Interviewer: A tyrosine sits among leucine and methionine side chains on a helix of our target, a protein adenylyltransferase from Eubacteriales. A 63-residue minibinder faces it.

Target: MFSKYDVYTTVQSLYCYPDSDVLKNKLNIRDRNELKQAEEEITSLKQYMLMESPIKGRFSKTQLMNIHRFLFEDIYPFAGHIRREQISKGDTMFYPPHLIGQELDKVFAKLHSEKMLHETDRKCQIEYLSYIMSELNIIHPFREGNGRSIRELIRCMALHYGFTLDWSCVDRDTMLDAAVKSVVDDRAFCDVIVECVVEGYGITIPPRFSAFQRPPHLCCSFHLPSLRSDLCCLKLCACRSAAVRPPSYRRTSVRR

Starting binder: SYIAVLVKILIKLVKLKLKQIDDKGSEKAKKYKEILKIAEKMLKDGDDDEEIFKKLFKMEMNV

Computed backbone of the complex, before any changes:
């Protein structure tokens, strides 16, 4: 396994060992498959710990960074730190490193100024979760572990609304498809989030297994339609004024 | 069981954290050593995996 991100230049990544695509790590692992296995084991444990004791906060840049630090501090020296190199994946160029901090501040400032956390209607709550998830995903603040950290913050927001999300209810490919669509449509995660709602407020979910140990009967129904959506997939390059990302044109938006 | 796997991973993590401490006489190192001692005893005694995990998790949170 090699780094899943393209670096901006043809020179060696700041985060990888010399002449390698293996991330520098505290485990002194130089084999990509061995590092992937160790990372999955440790993060599965850390995710279970977070189900028992979530990281608290006011839904902020700091809370997102603290979640990332908790998940990855025993694996990567960059845990809890905003990345310092440009990354991309496929056709998506994520935010330039020098703008990440201020763009995160804008997302969380909007979350609070529009009082999204006070919403009581479940459909609107899910739309706000999808919106925040989409905005954080296109920023991509960390060198690695963006998906897991963002999903945990969204799970915490759902707990604040009074319901529980179990991310193991959707497979990896379904989640990746939604993430790609979210570049142009901030409602792209709504169907995935709906499929992951498991119980009402106050109900403890049984511990989730890693993908390699998940019993089939604990996996929510995989009768997921192929992310069927009324959304038109417009491939638009989103750019902020000082960022390389073009303006996002979304078919539907929960921004108010 | 799934919890039994998590107990094993937690023990591996504690061993790793202890190995990374330079001062093996430090209070932090002593706490990690105590976690490993209790883990070994509870596993030998055949204690319930969930009880082992809860005990070790609580101890690790206090390191």
């Amino acid at each position: 396994m090699f780094s899943k991100y393209d670096v901006y230049t043809t020179v060696q990544s700041l985060y990888c060992y010399p002449d390698s695509d293996v991330l520098k790590n505290k485990l002194n692992i130089r084999d990509r498959n061995e590092l992937k296995q160790a990372e999955e084991e440790i993060t599965s444990l850390k995710q279970y710990m977070l189900m028992e004791s979530p990281i608290k906060g006011r839904f902020s840049k700091t809370q997102l960074m603290n979640i990332h630090r908790f998940l990855f501090e025993d694996i990567y020296p960059f845990a809890g730190h905003i990345r310092r190199e440009q990354i991309s994946k496929g056709d998506t160029m994520f935010y330039p490193p020098h703008l990440i901090g201020q763009e995160l501040d804008k997302v969380f400032a909007k979350l609070h100024s529009e009082k999204m956390l006070h919403e009581t209607d479940r459909k609107c709550q899910i739309e706000y979760l999808s919106y925040i998830m989409s905005e954080l995903n296109i920023i991509h603040p960390f060198r690695e572990g963006n998906g897991r950290s963002i999903r945990e913050l969204i799970r915490c927001m759902a707990l604040h609304y009074g319901f529980t999300l179990d991310w193991s209810c959707v497979d990896r490919d379904t989640m990746l498809d939604a993430a790609v669509k979210s570049v142009v449509d901030d409602r792209a995660f709504c169907d995935v989030i709906v499929e992951c709602v498991v119980e009402g407020y106050g109900i403890t979910i049984p511990p989730r297994f890693s993908a390699f140990q998940r019993p089939p009967h604990l996996c929510c129904s995989f009768h997921l339609p192929s992310l069927r959506s009324d959304l038109c997939c417009l491939k638009l390059c989103a750019c902020r004024s000082a960022a390389v990302r073009p303006p996002s044109y979304r078919r539907t938006s929960v921004r108010r | 069981s799934y919890i039994a796997v998590l107990v094993k991973i937690l023990i591996k993590l504690v061993k790793l954290k202890l190995k990374q401490i330079d001062d093996k006489g430090s209070e932090k190192a002593k706490k990690y050593k105590e976690i490993l001692k209790i883990a070994e005893k509870m596993l030998k005694d055949g204690d319930d995996d969930e009880e082992i995990f809860k005990k070790l998790f609580k101890m690790e949170m206090n390191v």

Designer: Every structure and binding outcome here is predicted, not measured. Each mutant carries substitutions in the template, the best binder so far.

Interviewer: Binder Leu6, on helix 1, rests against that tyrosine, target Tyr48. Does L6I make predicted binding better or worse?

Designer: Better, most likely, so it becomes the template. Ile6 meets target Ser44 and Leu45 as well as Tyr48. Branching nearer the backbone may suit this pose.

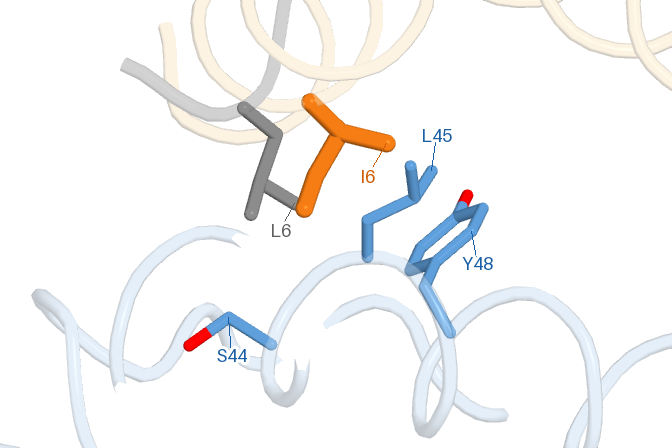
L6I beside target Ser44, Leu45 and Tyr48, with the old side chain gray, the new orange and the target blue. Only one of the repeated predictions is pictured each time, with dashes for its possible hydrogen bonds; the discussion ignores those that don't recur across predictions.

Interviewer: I6L+F53I reverses that and replaces helix 3's Phe53, which touches target Tyr48 and Met49. Is the predicted effect positive, negative or null?

Designer: About null, so the template stays. Leu6 keeps isoleucine's partners, so those contacts don't require isoleucine. Ile53 trades target Met49 for Leu45.

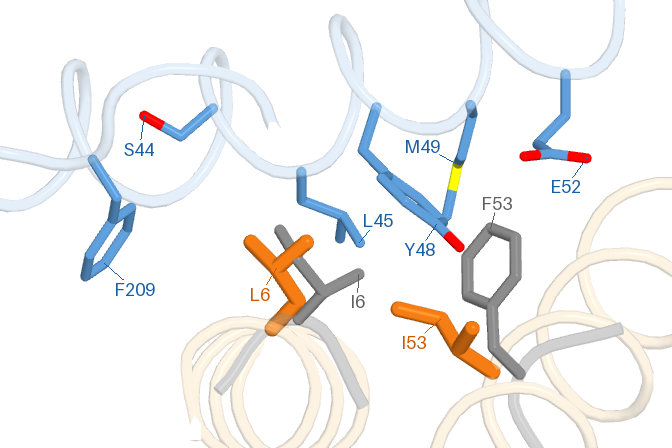
I6L+F53I near target Ser44, Leu45, Tyr48 and Met49.

Interviewer: F53I+M61L replaces the same phenylalanine and Met61, which has no steady partner. How would you categorise it?

Designer: Strongly affinity-reducing, as modelled. Ile53 keeps only target Tyr48, and Leu61 grazes target Ser53. Losing the ring may cost packing, though the previous mutant tolerates it.

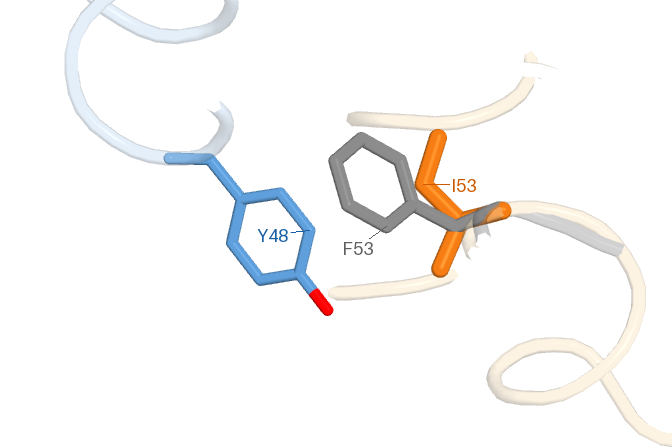
F53I beside target Tyr48, with the old binder overlaid on the new pose.

Interviewer: Binder Leu16 lies against target Leu27. With L16F alone, would binding stay the same?

Designer: No, it is predicted to decrease. The binder adopts another pose, with Phe16 on target Ser53. The ring may fit poorly beside Leu27.

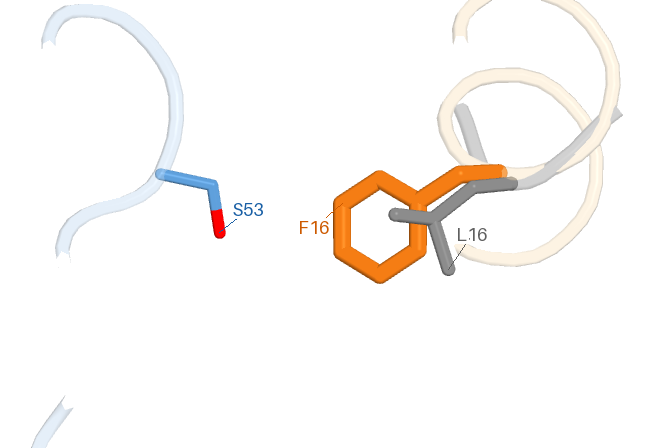
L16F beside target Ser53, in the new pose.

Interviewer: Binder Val5 touches target Phe209, Ile6 the Tyr48 patch, and Phe57 target Met49 and Ser53. Is predicted binding better or worse with V5T+I6M+F57L?

Designer: Worse, most likely. The pose shifts. Met6 keeps its partners, but polar Thr5 loses steady contact and Leu57 retains only Met49. Either loss could contribute.

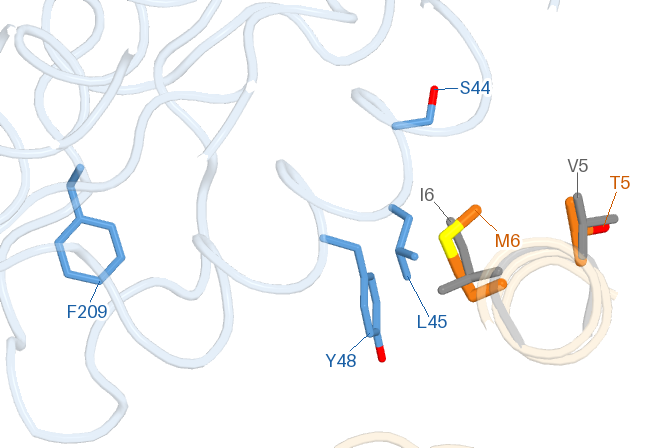
I6M and V5T near target Ser44, Leu45, Tyr48 and Phe209.

Interviewer: Binder Lys17 forms a salt bridge with target Asp74, while Lys54 brushes target Glu52. What is the effect of K17A+K54R?

Designer: Strongly negative for predicted affinity. The binder cannot be placed reliably. I suspect the missing salt bridge, but neither substitution is isolated.

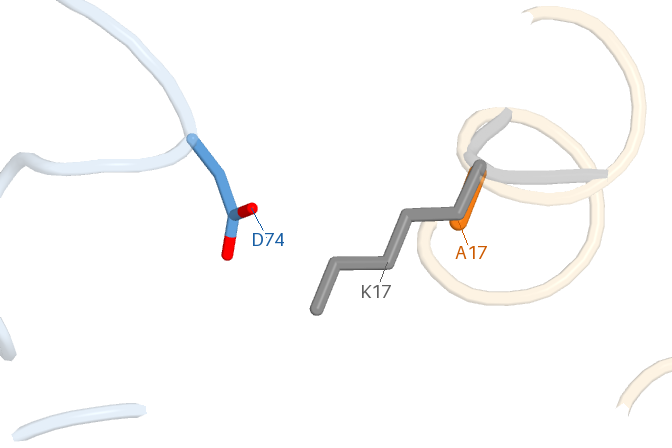
K17A near target Asp74, with the mutant laid onto the template's pose.

Interviewer: Categorise F57S+E60L. Binder Phe57 covers target Met49 and Ser53, and Glu60 has no lasting contact.

Designer: Affinity-enhancing in the prediction, and our new template. In a shifted pose, Ser57 only skims Met49 while Leu60 settles against it. Leucine plausibly takes over covering that nonpolar side chain.

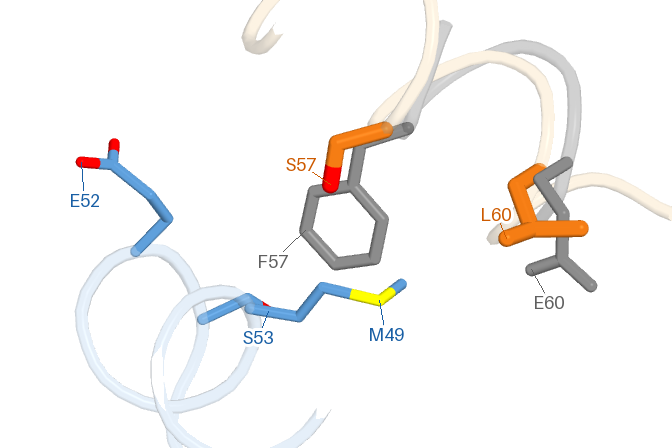
F57S+E60L near target Met49, Glu52 and Ser53.

Interviewer: Binder Ile9 contacts target Glu41 and Leu45, while Glu50 has no regular partner. Would I9F+E50G leave binding unchanged?

Designer: No, computed binding falls sharply. The binder moves, Phe9 hardly reaches Leu45, and binder Ile6 loses it. The ring may be too bulky, or glycine may destabilise helix 3.

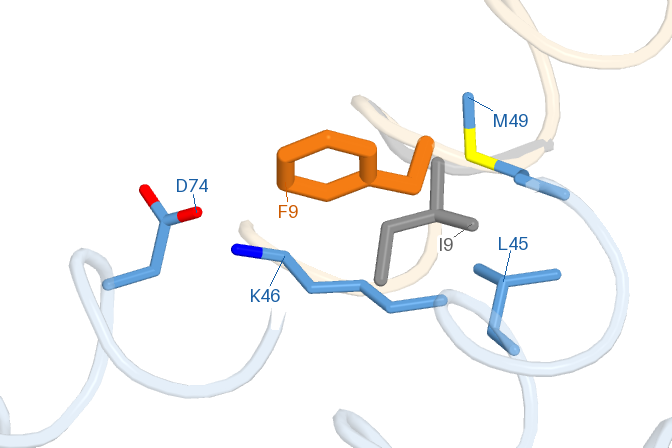
I9F near target Leu45, Lys46, Met49 and Asp74, in the new pose.

Interviewer: Binder Leu10 also sits on target Leu45. Is L10Y expected to bind better or worse?

Designer: Worse, most likely. Tyr10 keeps Leu45 and adds target Phe209 and Phe212, and binder Lys17 gains a hydrogen bond to target Tyr48 as the pose shifts. These gains don't explain the decline.

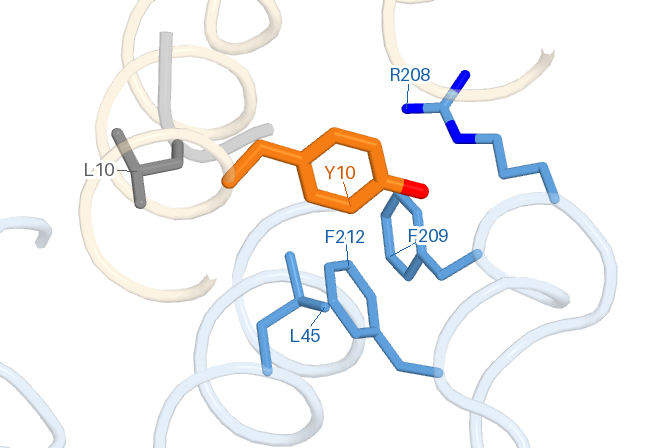
L10Y among target Leu45, Arg208, Phe209 and Phe212.

Interviewer: Binder Lys12 pairs with the negative charge of target Glu41. Is K12Y positive, negative or null?

Designer: Very negative for modelled binding. The binder shifts and Tyr12 lands on target Met49. A neutral ring cannot replace the salt bridge, which probably helps position helix 1.

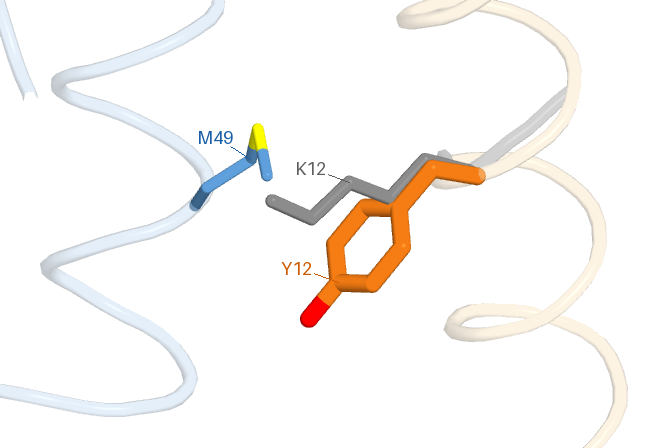
K12Y beside target Met49, in the new pose.

Interviewer: L60E restores glutamate where binder Leu60 covers target Met49. Which category?

Designer: Predicted to be strongly affinity-reducing. Glu60 finds no steady partner and the pose moves. This isolates the leucine, whose nonpolar contact appears important with serine at 57.

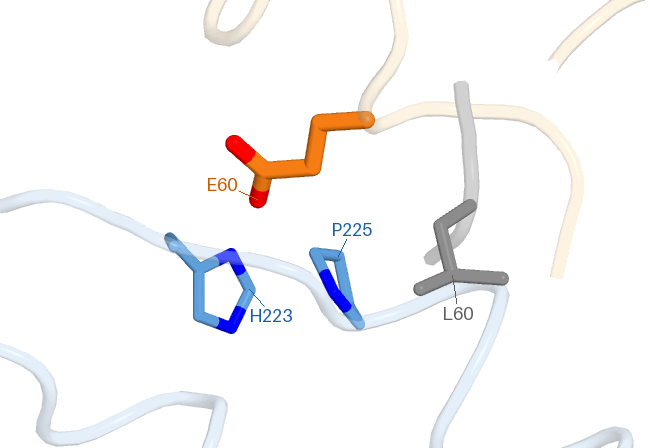
L60E near target His223 and Pro225, in the new pose.

Interviewer: Binder Phe53 still spans target Tyr48 and Met49. If F53Y were the only difference, would binding hold?

Designer: No, it is expected to decrease. The binder shifts, leaving Tyr53 without stable contact. The hydroxyl may be costly to bury there.

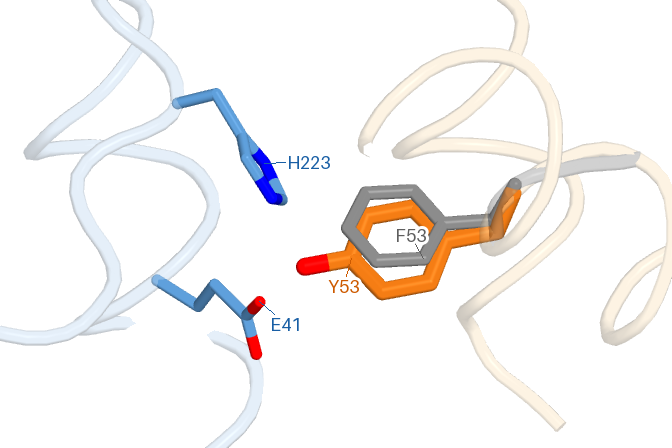
F53Y near target Glu41 and His223, in the new pose.

Interviewer: Binder Ile3 touches target Tyr48, Ile6 the patch around it, and Lys12 target Glu41. Does I3V+I6L+K12R make predicted binding better or worse?

Designer: Better, most likely, and it becomes the template. With a shift in pose, Val3 eases off Tyr48, Leu6 keeps its partners, Arg12 preserves the salt bridge, and binder Phe53 gains target Leu45. Arginine's broad charged group may help, but no substitution can take sole credit.

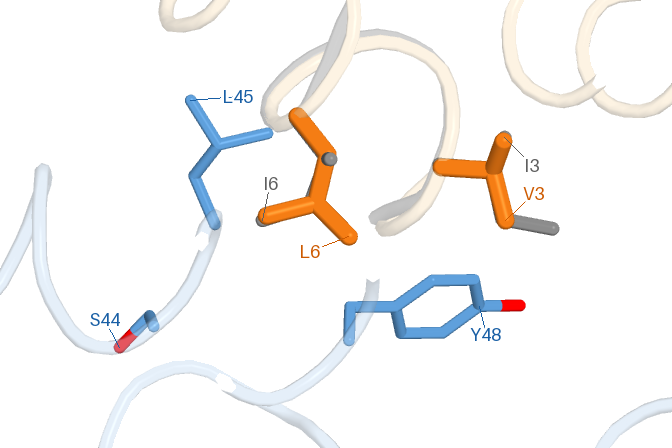
I6L and I3V near target Ser44, Leu45 and Tyr48, in the new pose.

Interviewer: Binder Leu16 now grazes target Leu27, Gln20 hydrogen-bonds to the backbone of target Lys26, and helix 2's Glu40 has no steady contact. What effect has L16F+Q20K+E40D?

Designer: A large negative one, as predicted. In a different pose, Phe16 again meets target Ser53, and Lys20 gives up the hydrogen bond to brush target Glu52. The resemblance to L16F alone suggests the ring contributes.

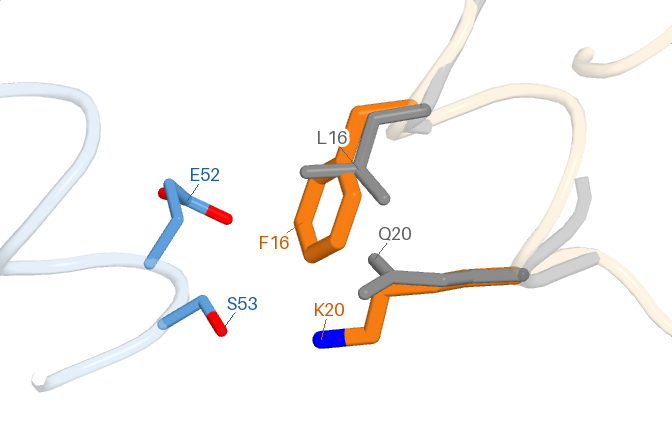
L16F and Q20K near target Glu52 and Ser53, in the new pose.

Interviewer: Binder Met61 now nestles against target Met49 and Phe70. Categorise M61L.

Designer: Roughly affinity-neutral in the model, so the template stands. Leu61 keeps both partners, although a shift separates binder Leu6 from target Leu45 and binder Leu60 from Met49. Either nonpolar side chain seems to serve.

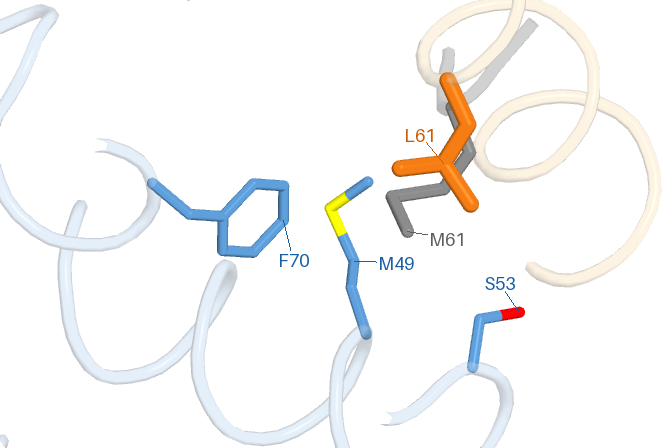
M61L beside target Met49, Ser53 and Phe70.

Interviewer: Binder Asn62 makes no consistent contact. Would binding stay the same with N62S?

Designer: Yes, predicted binding is about the same despite a shift, and the template is kept. Ser62 also lacks a partner, probably explaining the tolerance.

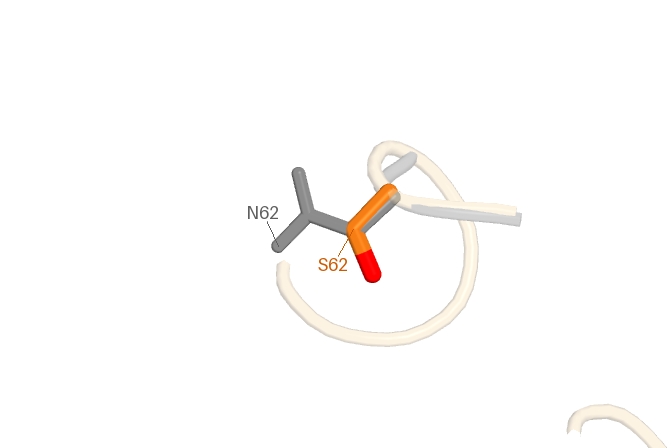
N62S, with no target residue close enough to draw.

Interviewer: Binder Leu13 leans on target Asp74, and Glu50 remains unpartnered. Is L13I+E50L better or worse for predicted binding?

Designer: Far worse, most likely. The binder sits differently, with Ile13 on target Leu45, Tyr48 and Met49, while Leu50 finds nothing steady. Altered branching might favor that arrangement, but the substitutions aren't separated.

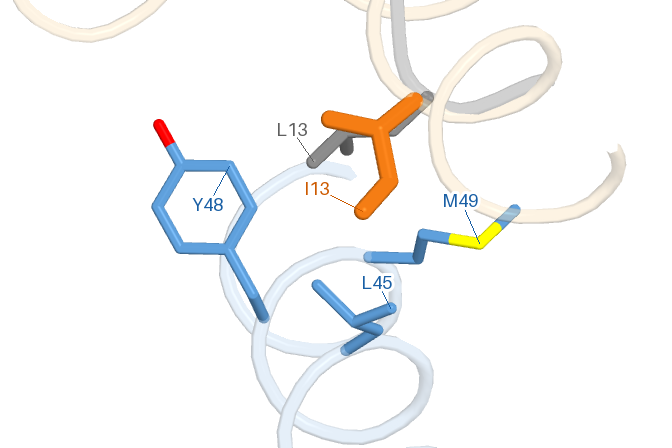
L13I near target Leu45, Tyr48 and Met49, in the new pose.

Interviewer: Binder Tyr2 touches target Tyr48, Leu10 target Leu45, and Phe53 both of those plus Met49. Is Y2Q+L10F+F53L positive, negative or null?

Designer: Negative for computed affinity. The pose shifts, Gln2 only skims target Leu224 and Ser226, Phe10 keeps Leu45, and Leu53 retains just Tyr48. Thinner aromatic packing around Tyr48 is one possible cause.

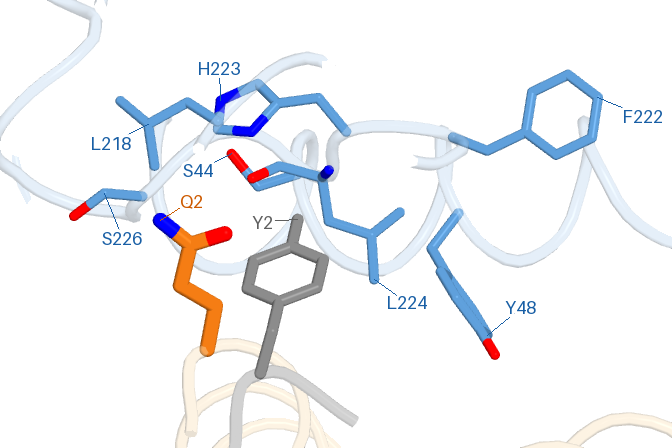
Y2Q with target residues including Tyr48, Leu224 and Ser226.

Interviewer: Which design comes out best?

Designer: The template carrying I3V+K12R+F57S+E60L, with position 6 back at leucine. It is predicted to bind far better than the start, through a confidently modelled interface.

Final binder: SYVAVLVKILIRLVKLKLKQIDDKGSEKAKKYKEILKIAEKMLKDGDDDEEIFKKLSKMLMNV

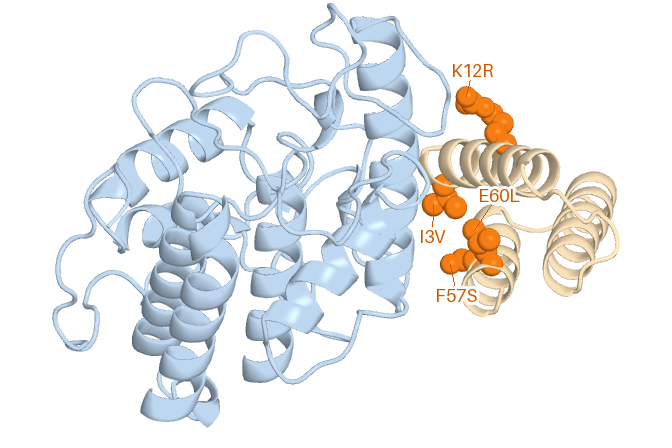
The final complex, with the target pale blue, the binder pale orange and side chains that differ from the start as orange spheres.

Interviewer: So what does this target want from a binder?

Designer: The predictions favor a nonpolar face over target Leu45, Tyr48 and Met49. Binder helix 1 supplies Tyr2, leucine or isoleucine at 6, Ile9 and Leu10. Helix 3 adds Phe53, Leu60, and methionine or leucine at 61, reaching target Phe70.

Around that face, they favor positive side chains at binder 12 and 17 for target Glu41 and Asp74, binder Leu13 beside that aspartate, and binder Gln20 for the backbone of target Lys26. They disfavor losing either salt bridge, tyrosine at binder 53, glutamate at 60 once Phe57 is gone, and aromatic rings at 9, 10 or 16, although the evidence at 9 and 17 comes only from combined substitutions.